The target is a UBC core domain-containing protein from Eutrema salsugineum.

Target sequence: MAAARLRQVEYSSLVDPILKKSIWSATVSGKILPVPDPDDICIPAEVRDLNIMPPKAKRPSGRPTTKRKLSAGEYPQKKLITAKVTYFLNMYSAKVISLQLKEVERKNSPCFSTGPVGEDLYHWEAIITGPKGSPYENGVFKVDIHFPLDYPFAPPRVMFKTKVYHPNVNTYGNIFLKMLNPTHFRTNNSINDVLTEIHQMFTAPQIGEGHFFVEEIARIYVEDRAAFETTALAWTVEHAGGS

Starting binder: MSYKEIIYEHKPEFLSDLKELKGLAQELLEIYRKNSKSKRYKSSEYQRLKRIAEELEEIIEELENNQ

In silico complex, binder last:
């Protein structure tokens, strides 16, 4: 598990330095591995984004000259403690994700199925079935899920891969639910809870005050529900293979 | 069985790791505070770490107070 996950991360996000992801868009690079050197920092602060990526090590390579004098107390200790925090946080994250997989399997919801893609514990796919009696009925909606390395202290990134006509989903598949907002995500919400709320979202759009939504679609939903449902059904037939 | 219930089944394992993590996070927070000019440099990173430490405390208290 860990080894496979580690290699996956290295290859998919770093070796392909496609840093287009901006490795750090978040966070990161492909040299995780060679970090041999504990004094180097395994995991500097900026690496916390990277801590998707293992210990990054070499941080202080920068300009340590004056830093050497200060390092007598503060900076080396900060790096060491940061590395330990990152290590334990990532270890806890993997345990949490594994337990949430057990939860999903035990609950076996008829509304969706989900699980890791291959051996990557941090990358899941889900299939959500459109609710019965809605214009999404019989639709099969693919969802991509990426867990951050500090999960559950940060929300997963969840995106539709199947096009959906809905006020809370934009054309890129981004989902606008309060639960998924980093400032509102709670550590006691599991991925099962997230997928359940997404399924409920199909028939209960979140378009009140304080929510984000696609303005044009929300307006049609409120002002011309029949037109909304006609379009949602047409998109379901065309893109979700249903009805 | 909910995720929370599953965590309680693994209580001894989680409690030890969470206490270590909380202690380390609090230690790191103290280092940030001592670099004191202080309040500004720690905008997002400090606040995130502080939130994590607070949530860890709540989780640990919950585990210790159950069963």
């Amino acid at each position: 598990m860990a080894a496979a996950r580690l290699r996956q991360v290295e290859y998919s996000s770093l070796v392909d330095p496609i840093l287009k992801k901006s490795i750090w868009s978040a966070t990161v690079s492909g040299k995780i591995l060679p970090v041999p050197d504990p004094d180097d920092i395994c995991i500097p602060a900026e690496v916390r984004d990277l801590n998707i990526m293992p210990p990054k090590a070499k941080r202080p390579s920068g300009r340590p000259t004056t830093k050497r004098k200060l390092s007598a107390g503060e900076y080396p200790q900060k790096k060491l403690i940061t590395a330990k925090v990152t290590y334990f946080l990532n270890m806890y994250s993997a345990k949490v994700i594994s337990l949430q997989l057990k939860e999903v399997e035990r609950k076996n919801s008829p509304c969706f199925s989900t699980g890791p893609v291959g051996e990557d514990l941090y990358h899941w796919e889900a299939i959500i079935t459109g609710p019965k009696g809605s214009p999404y009925e019989n639709g099969v909606f693919k969802v991509d899920i990426h867990f951050p390395l500090d999960y559950p202290f940060a929300p997963p990134r969840v995106m539709f891969k199947t096009k959906v006509y809905h006020p809370n989903v934009n054309t890129y598949g981004n989902i606008f639910l309060k639960m998924l907002n980093p400032t509102h995500f709670r550590t006691n919400n599991s991925i099962n809870d997230v997928l359940t709320e997404i399924h409920q979202m199909f028939t209960a759009p979140q378009i009140g005050e304080g929510h984000f939504f696609v303005e044009e679609i929300a307006r049609i939903y409120v002002e011309d529900r029949a037109a909304f449902e006609t379009t949602a059904l047409a998109w379901t037939v065309e893109h979700a293979g249903g009805s | 069985m909910s995720y929370k219930e599953i965590i309680y089944e693994h209580k001894p394992e989680f409690l030890s790791d969470l206490k270590e993590l909380k202690g380390l996070a609090q230690e790191l927070l103290e280092i940030y505070r001592k670099n004191s000019k202080s309040k500004r440099y720690k905008s997002s990173e400090y606040q995130r770490l502080k939130r994590i430490a607070e949530e860890l405390e709540e989780i640990i208290e919950e585990l210790e107070n159950n069963q």

All structures and binding effects described here are computed predictions, not laboratory measurements.

## Trial 1

Q: What happens to predicted binding if we go with L21K+R48K?

A: It gets much weaker than for the starting binder, our first reference. In that design, L21 on helix 1 rests against target V85, F88 and L89, while R48 on helix 3 forms a salt bridge with target D150. The variant cannot be placed reliably. A charge in that hydrophobic patch is plausibly costly, though R48K may contribute.

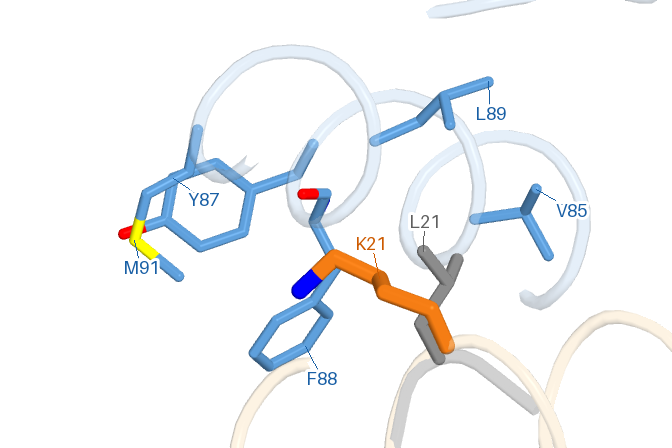
L21K overlaid on the reference pose near target V85, F88 and L89, with the old side chain gray, the new one orange and target residues blue. Here and below, any dashes link polar atoms that lie close in one sampled model; only those that persist from model to model count as bonds in the text.

## Trial 2

Q: True or false: I6L+E55Q+L56K strengthens predicted binding.

A: False; it gets far weaker. L6 keeps target L99 and E103 and adds K102. On helix 3, Q55 still meets target F153 and T187, and K56 still meets F153. The contacts don't explain the drop, though lysine may suit that aromatic ring less than leucine does.

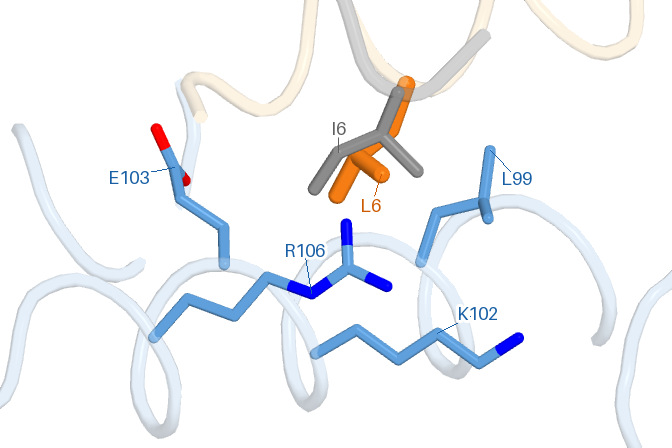
I6L with target L99, K102, E103 and R106.

## Trial 3

Q: Would L18I+R51K be preferred over the reference for engaging the target?

A: No, the reference is predicted to bind better. I18 on helix 1 keeps the leucine's contact with target Y92. R51 on helix 3 hydrogen-bonds to the backbone of target F185, whereas K51 only grazes F185 and P182. Either the lost bond or isoleucine's different branching could be responsible.

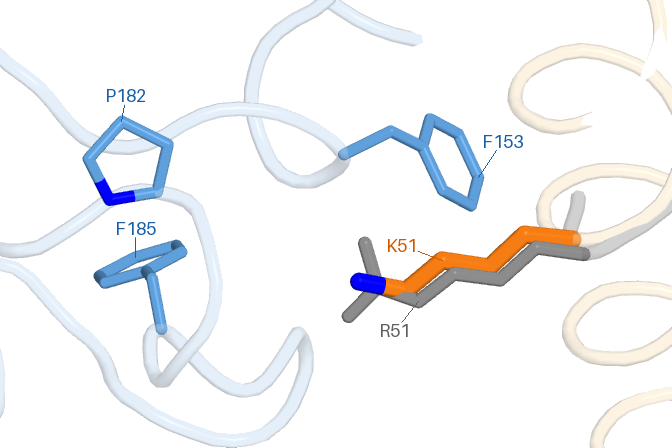
R51K with target F153, P182 and F185.

## Trial 4

Q: Assume L18D+E20S+K34R were introduced. Is binding predicted to drop?

A: Yes, sharply, and no trustworthy pose emerges. In the reference, L18 sits against target Y92 and E20 against target F88, while K34 has no stable partner. Exchanging a hydrophobic leucine for a short, charged aspartate seems the likeliest cause.

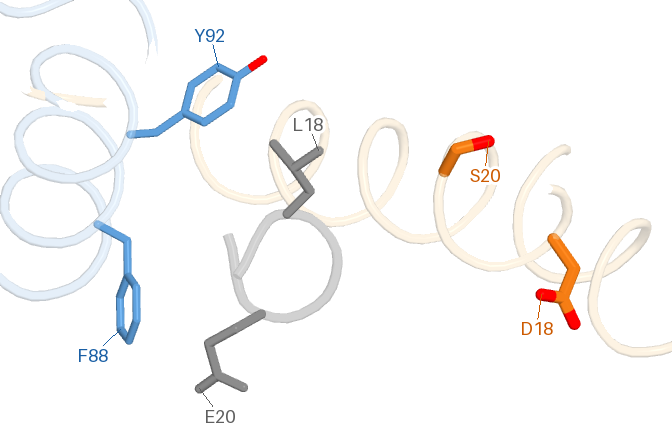
E20S and L18D overlaid on the reference pose, with target F88 and Y92.

## Trial 5

Q: Does E27A+R51K+L56I hold the target more tightly?

A: In the prediction, yes, and it becomes the reference. A27 still touches target I81, and I56 still touches target F153. The binder's I59 now joins in at F153, and R48 gains a hydrogen bond to that residue's backbone. A better fit around F153 may be the reason. K51 has no steady contact, so the bond to target F185 looks dispensable, which shifts suspicion in trial 3 toward L18I.

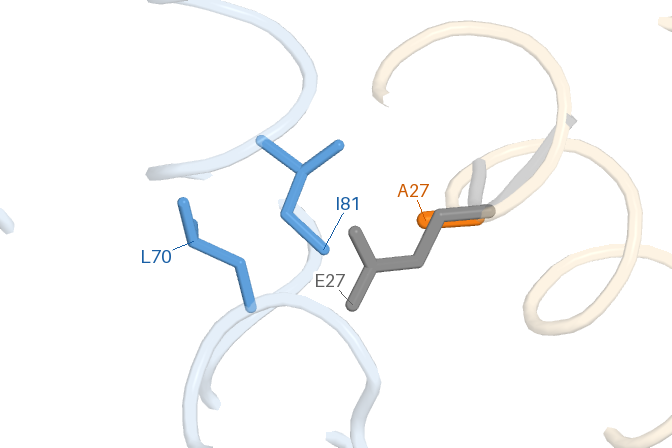
E27A with target L70 and I81, the old binder overlaid on the new pose.

## Trial 6

Q: What does the model expect from L18M+R48Q?

A: Much weaker binding, with no dependable pose. Neutral glutamine cannot reproduce R48's salt bridge to target D150, and flexible methionine may fit target Y92 less well than leucine. Their effects can't be separated.

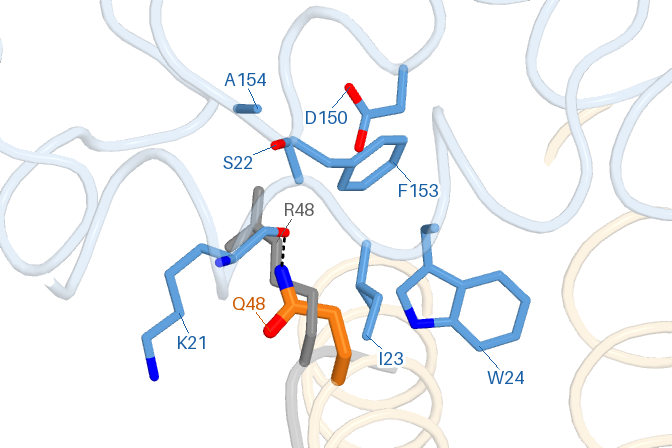
R48Q with nearby target residues, including D150, F153 and A154.

## Trial 7

Q: True or false: L18K+E55D improves predicted binding.

A: False; it falls steeply, and the binder's placement becomes uncertain. Lysine brings charge to the leucine's spot against target Y92. Aspartate is shorter than E55, offering less carbon to lay against target F153 and T187. Both edits probably erode nonpolar contact.

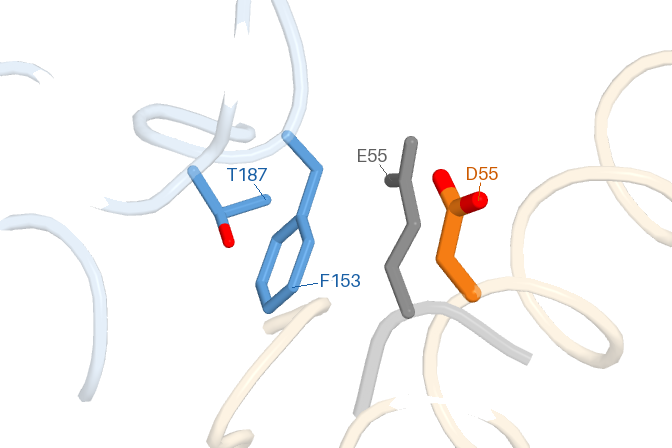
E55D overlaid on the reference pose, with target F153 and T187.

## Trial 8

Q: Would the model prefer L21I+E55L to the reference?

A: Yes, it is predicted to bind better and becomes the reference. I21 keeps target F88 and L89 and reaches Y92 too. L55 meets target F153 and T187 as the glutamate did, but without a charge. The pose shifts: the binder's I52 gains target L89, while I6 loses target K102 and E103, and E9 loses its salt bridge to target R106. Better hydrophobic packing in the middle apparently outweighs those losses.

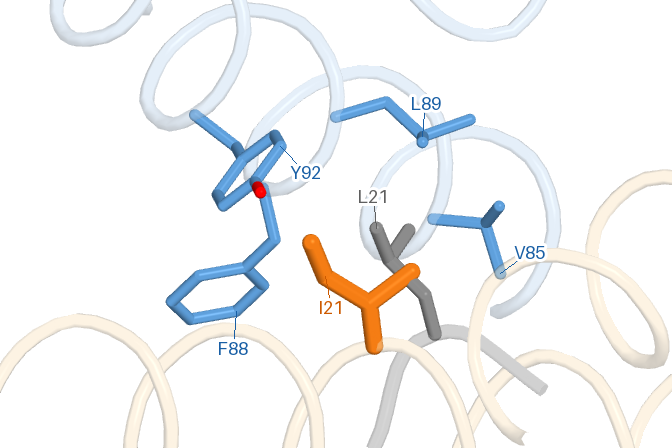
L21I with target V85, F88, L89 and Y92.

## Trial 9

Q: Suppose we introduce Y3W+N35E. Is binding predicted to drop?

A: No, it's predicted to rise, and both edits carry forward into the reference. W3, at the start of helix 1, retains target V96, L99, Q100 and S190 and the backbone hydrogen bond to E103. It trades packing against E103 for contact with N188. In the loop after helix 1, N35 touches target E74, whereas E35 forms a salt bridge with target K78. The binder's I6 and H10 also pick up target E103 and L99, respectively. The larger ring, the new charge pair or both may help.

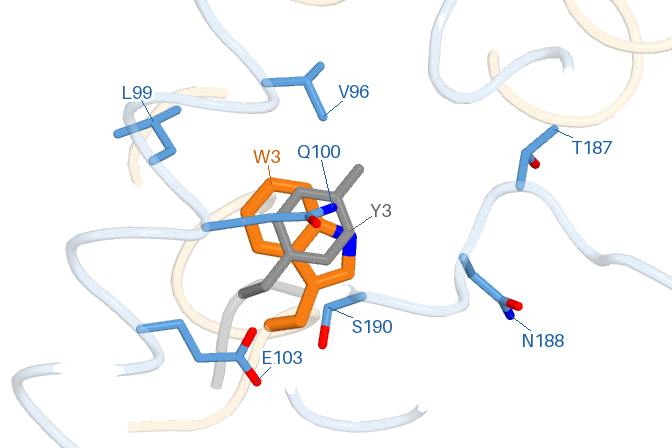
Y3W with target residues including V96, L99, Q100 and N188, the old binder overlaid on the new pose.

## Trial 10

Q: Does I6V+E35Y+R48S grip the target more tightly?

A: Seemingly not; its predicted grip loosens, and the pose moves. The smaller V6 keeps target L99 but loses E103. Y35 leans on target Y75 instead of pairing with K78, and S48 gives up target D150, merely brushing V9 and Y11. The lost salt bridges are plausible causes.

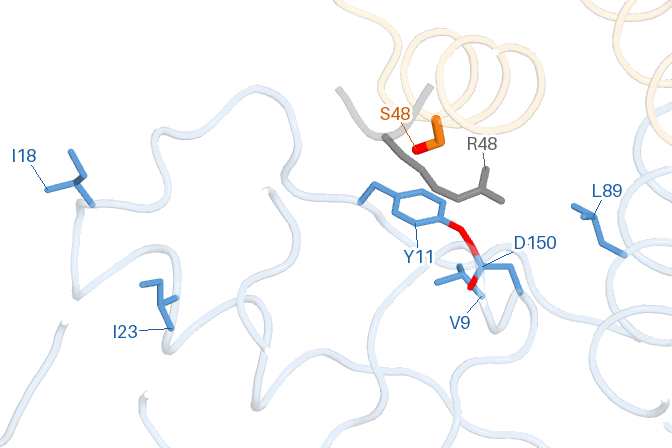
R48S with target residues including V9, Y11 and D150.

## Trial 11

Q: What happens to predicted binding with S2D+E20R?

A: Nothing much, so the reference stays. D2, like the serine, only skims target E103 and K107. R20 lies against target F88 as the glutamate does, suggesting that this contact relies on the side chain's carbon stem more than its charge.

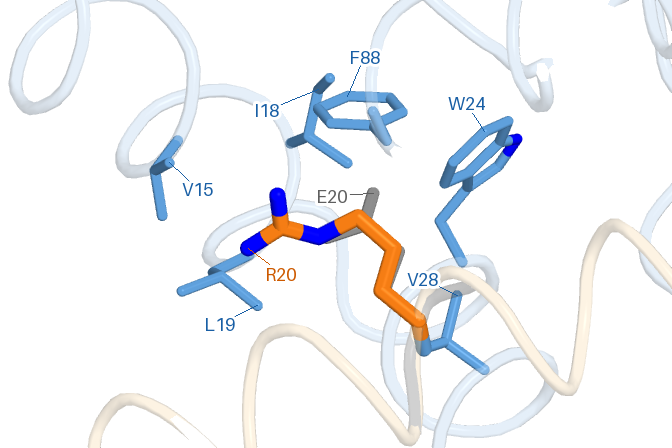
E20R with target residues including W24 and F88, the old binder overlaid on the new pose.

## Trial 12

Q: True or false: L18N+E20R strengthens predicted binding.

A: False; it gets far weaker, and the binder adopts a different pose. N18 leaves target Y92 and just grazes K78, while R20 leaves target F88 for a salt bridge with D150. Since E20R is tolerated in trial 11, the polar residue at 18 is the likely cause.

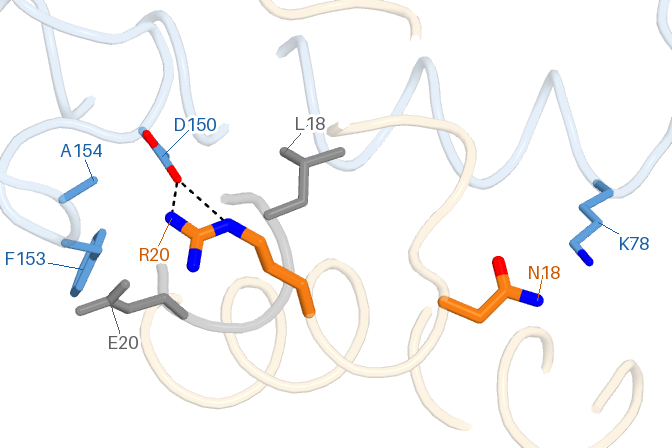
E20R and L18N with target K78, D150, F153 and A154, the old binder overlaid on the new pose.

## Trial 13

Q: Would E20R+K51R+I59Q be favored over the reference?

A: No; neither is predicted to bind better, and the reference stands. R20 stays on target F88. K51 only brushes target P182, and the restored arginine finds no lasting partner. On helix 3, Q59 exchanges isoleucine's contacts with target F153 and T187 for a hydrogen bond to Y92, perhaps an even trade.

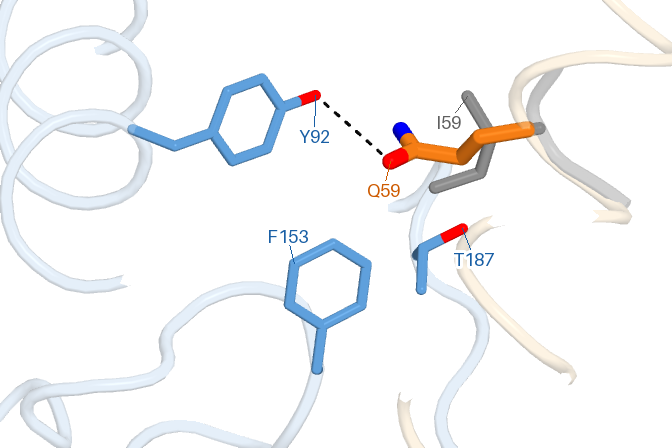
I59Q with target Y92, F153 and T187, the old binder overlaid on the new pose.

## Trial 14

Q: Assume we make H10Q+E20R+K51R. Is binding predicted to drop?

A: No, it's predicted to stay level, leaving the reference in place. Q10 takes over the histidine's contact with target L99, so a ring seems unnecessary there. R20 keeps target F88, and R51 just skims target F153. The binder's E13 and I31 lose packing against target K95 and Q77, respectively, at little apparent cost.

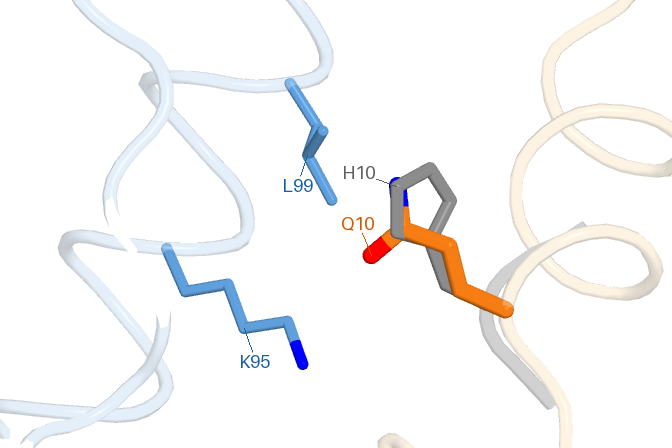
H10Q with target K95 and L99, the old binder overlaid on the new pose.

## Trial 15

Q: Does L18A+E45R+L55I hold on more tightly?

A: Seemingly not; predicted binding weakens. A18 hardly reaches target Y92, and I55 keeps target F153 but loses T187. On helix 3, R45 drops the glutamate's faint contact with target T82. Reduced packing at 18 and 55 probably matters most, despite a few new contacts along helix 1.

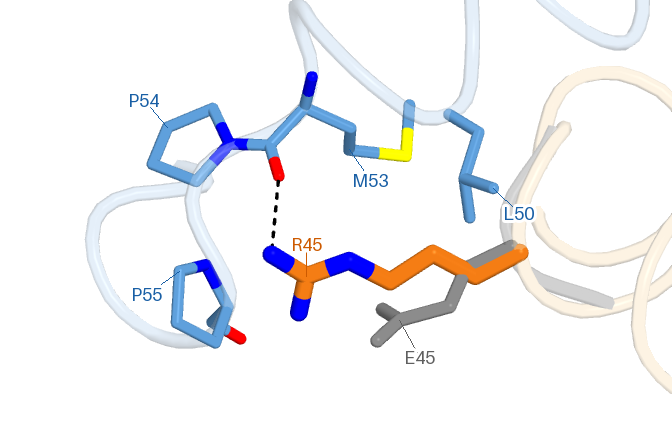
E45R with target L50, M53, P54 and P55, the old binder overlaid on the new pose.

## Trial 16

Q: What happens to predicted binding if we go with E20Q+A25L+E35K?

A: It's roughly unchanged, so the reference stays. Q20 keeps target F88, and L25 on helix 1 settles against target V85, which alanine scarcely reaches. K35 loses the salt bridge to target K78, as expected for like charges. Either the added packing offsets that loss or the bridge contributes little.

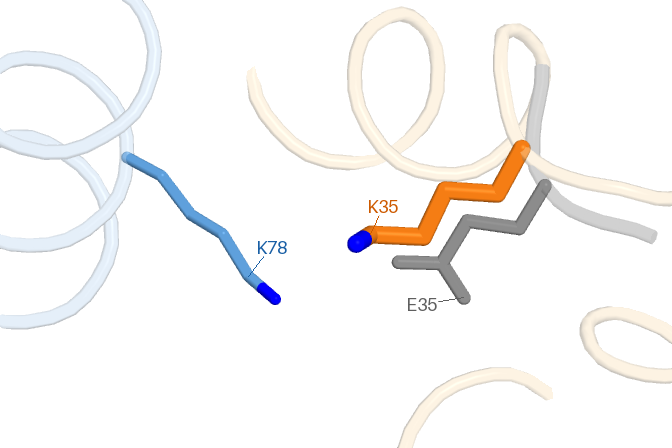
E35K with target K78.

## The design and its lessons

The best design is the trial 9 variant, predicted to bind far better than the start. It carries Y3W+L21I+E27A+N35E+R51K+E55L+L56I, and its interface is modelled with confidence.

Final binder: MSWKEIIYEHKPEFLSDLKEIKGLAQALLEIYRKESKSKRYKSSEYQRLKKIAELIEEIIEELENNQ

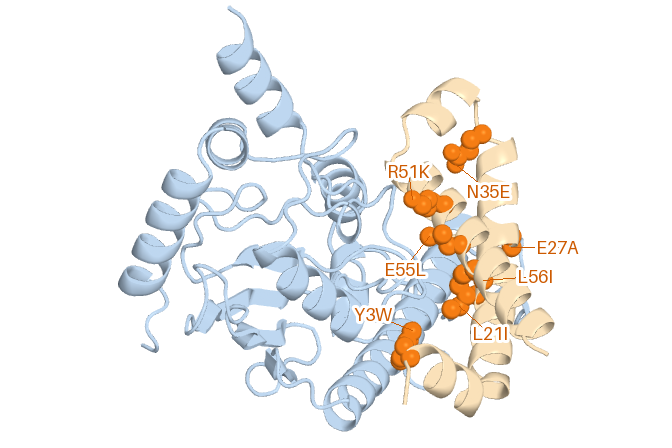
The whole final complex, with the target pale blue, the binder pale orange and side chains that differ from the start as orange spheres.

Because edits always come in groups, preferences at single positions are inferences. The predictions favor a hydrophobic center, with binder L18 against target Y92 and I21 against target F88, L89 and Y92. On helix 3, they favor aliphatic side chains around target F153, supplied by I52, L55 and I56. Binder W3 and I6 cover the patch around target L99, while L24, L28 and I31 follow the target helix from F88 back to Q77.

Around this center, the predictions favor keeping binder R48 opposite target D150, as every variant that replaces it fares worse. Binder E13 and D17 pair with target K95, and E35 with target K78, although that last pair appears optional. Binder positions 2, 10, 20, 51 and 59 seem more forgiving, with 20 accepting several long polar side chains.

The clearest thing to avoid is replacing L18, since every variant that does so is predicted to bind worse, even with isoleucine or methionine. The predictions also argue against lysine at 21 or 56 and aspartate or glutamine at 55, where the target seems to want nonpolar partners.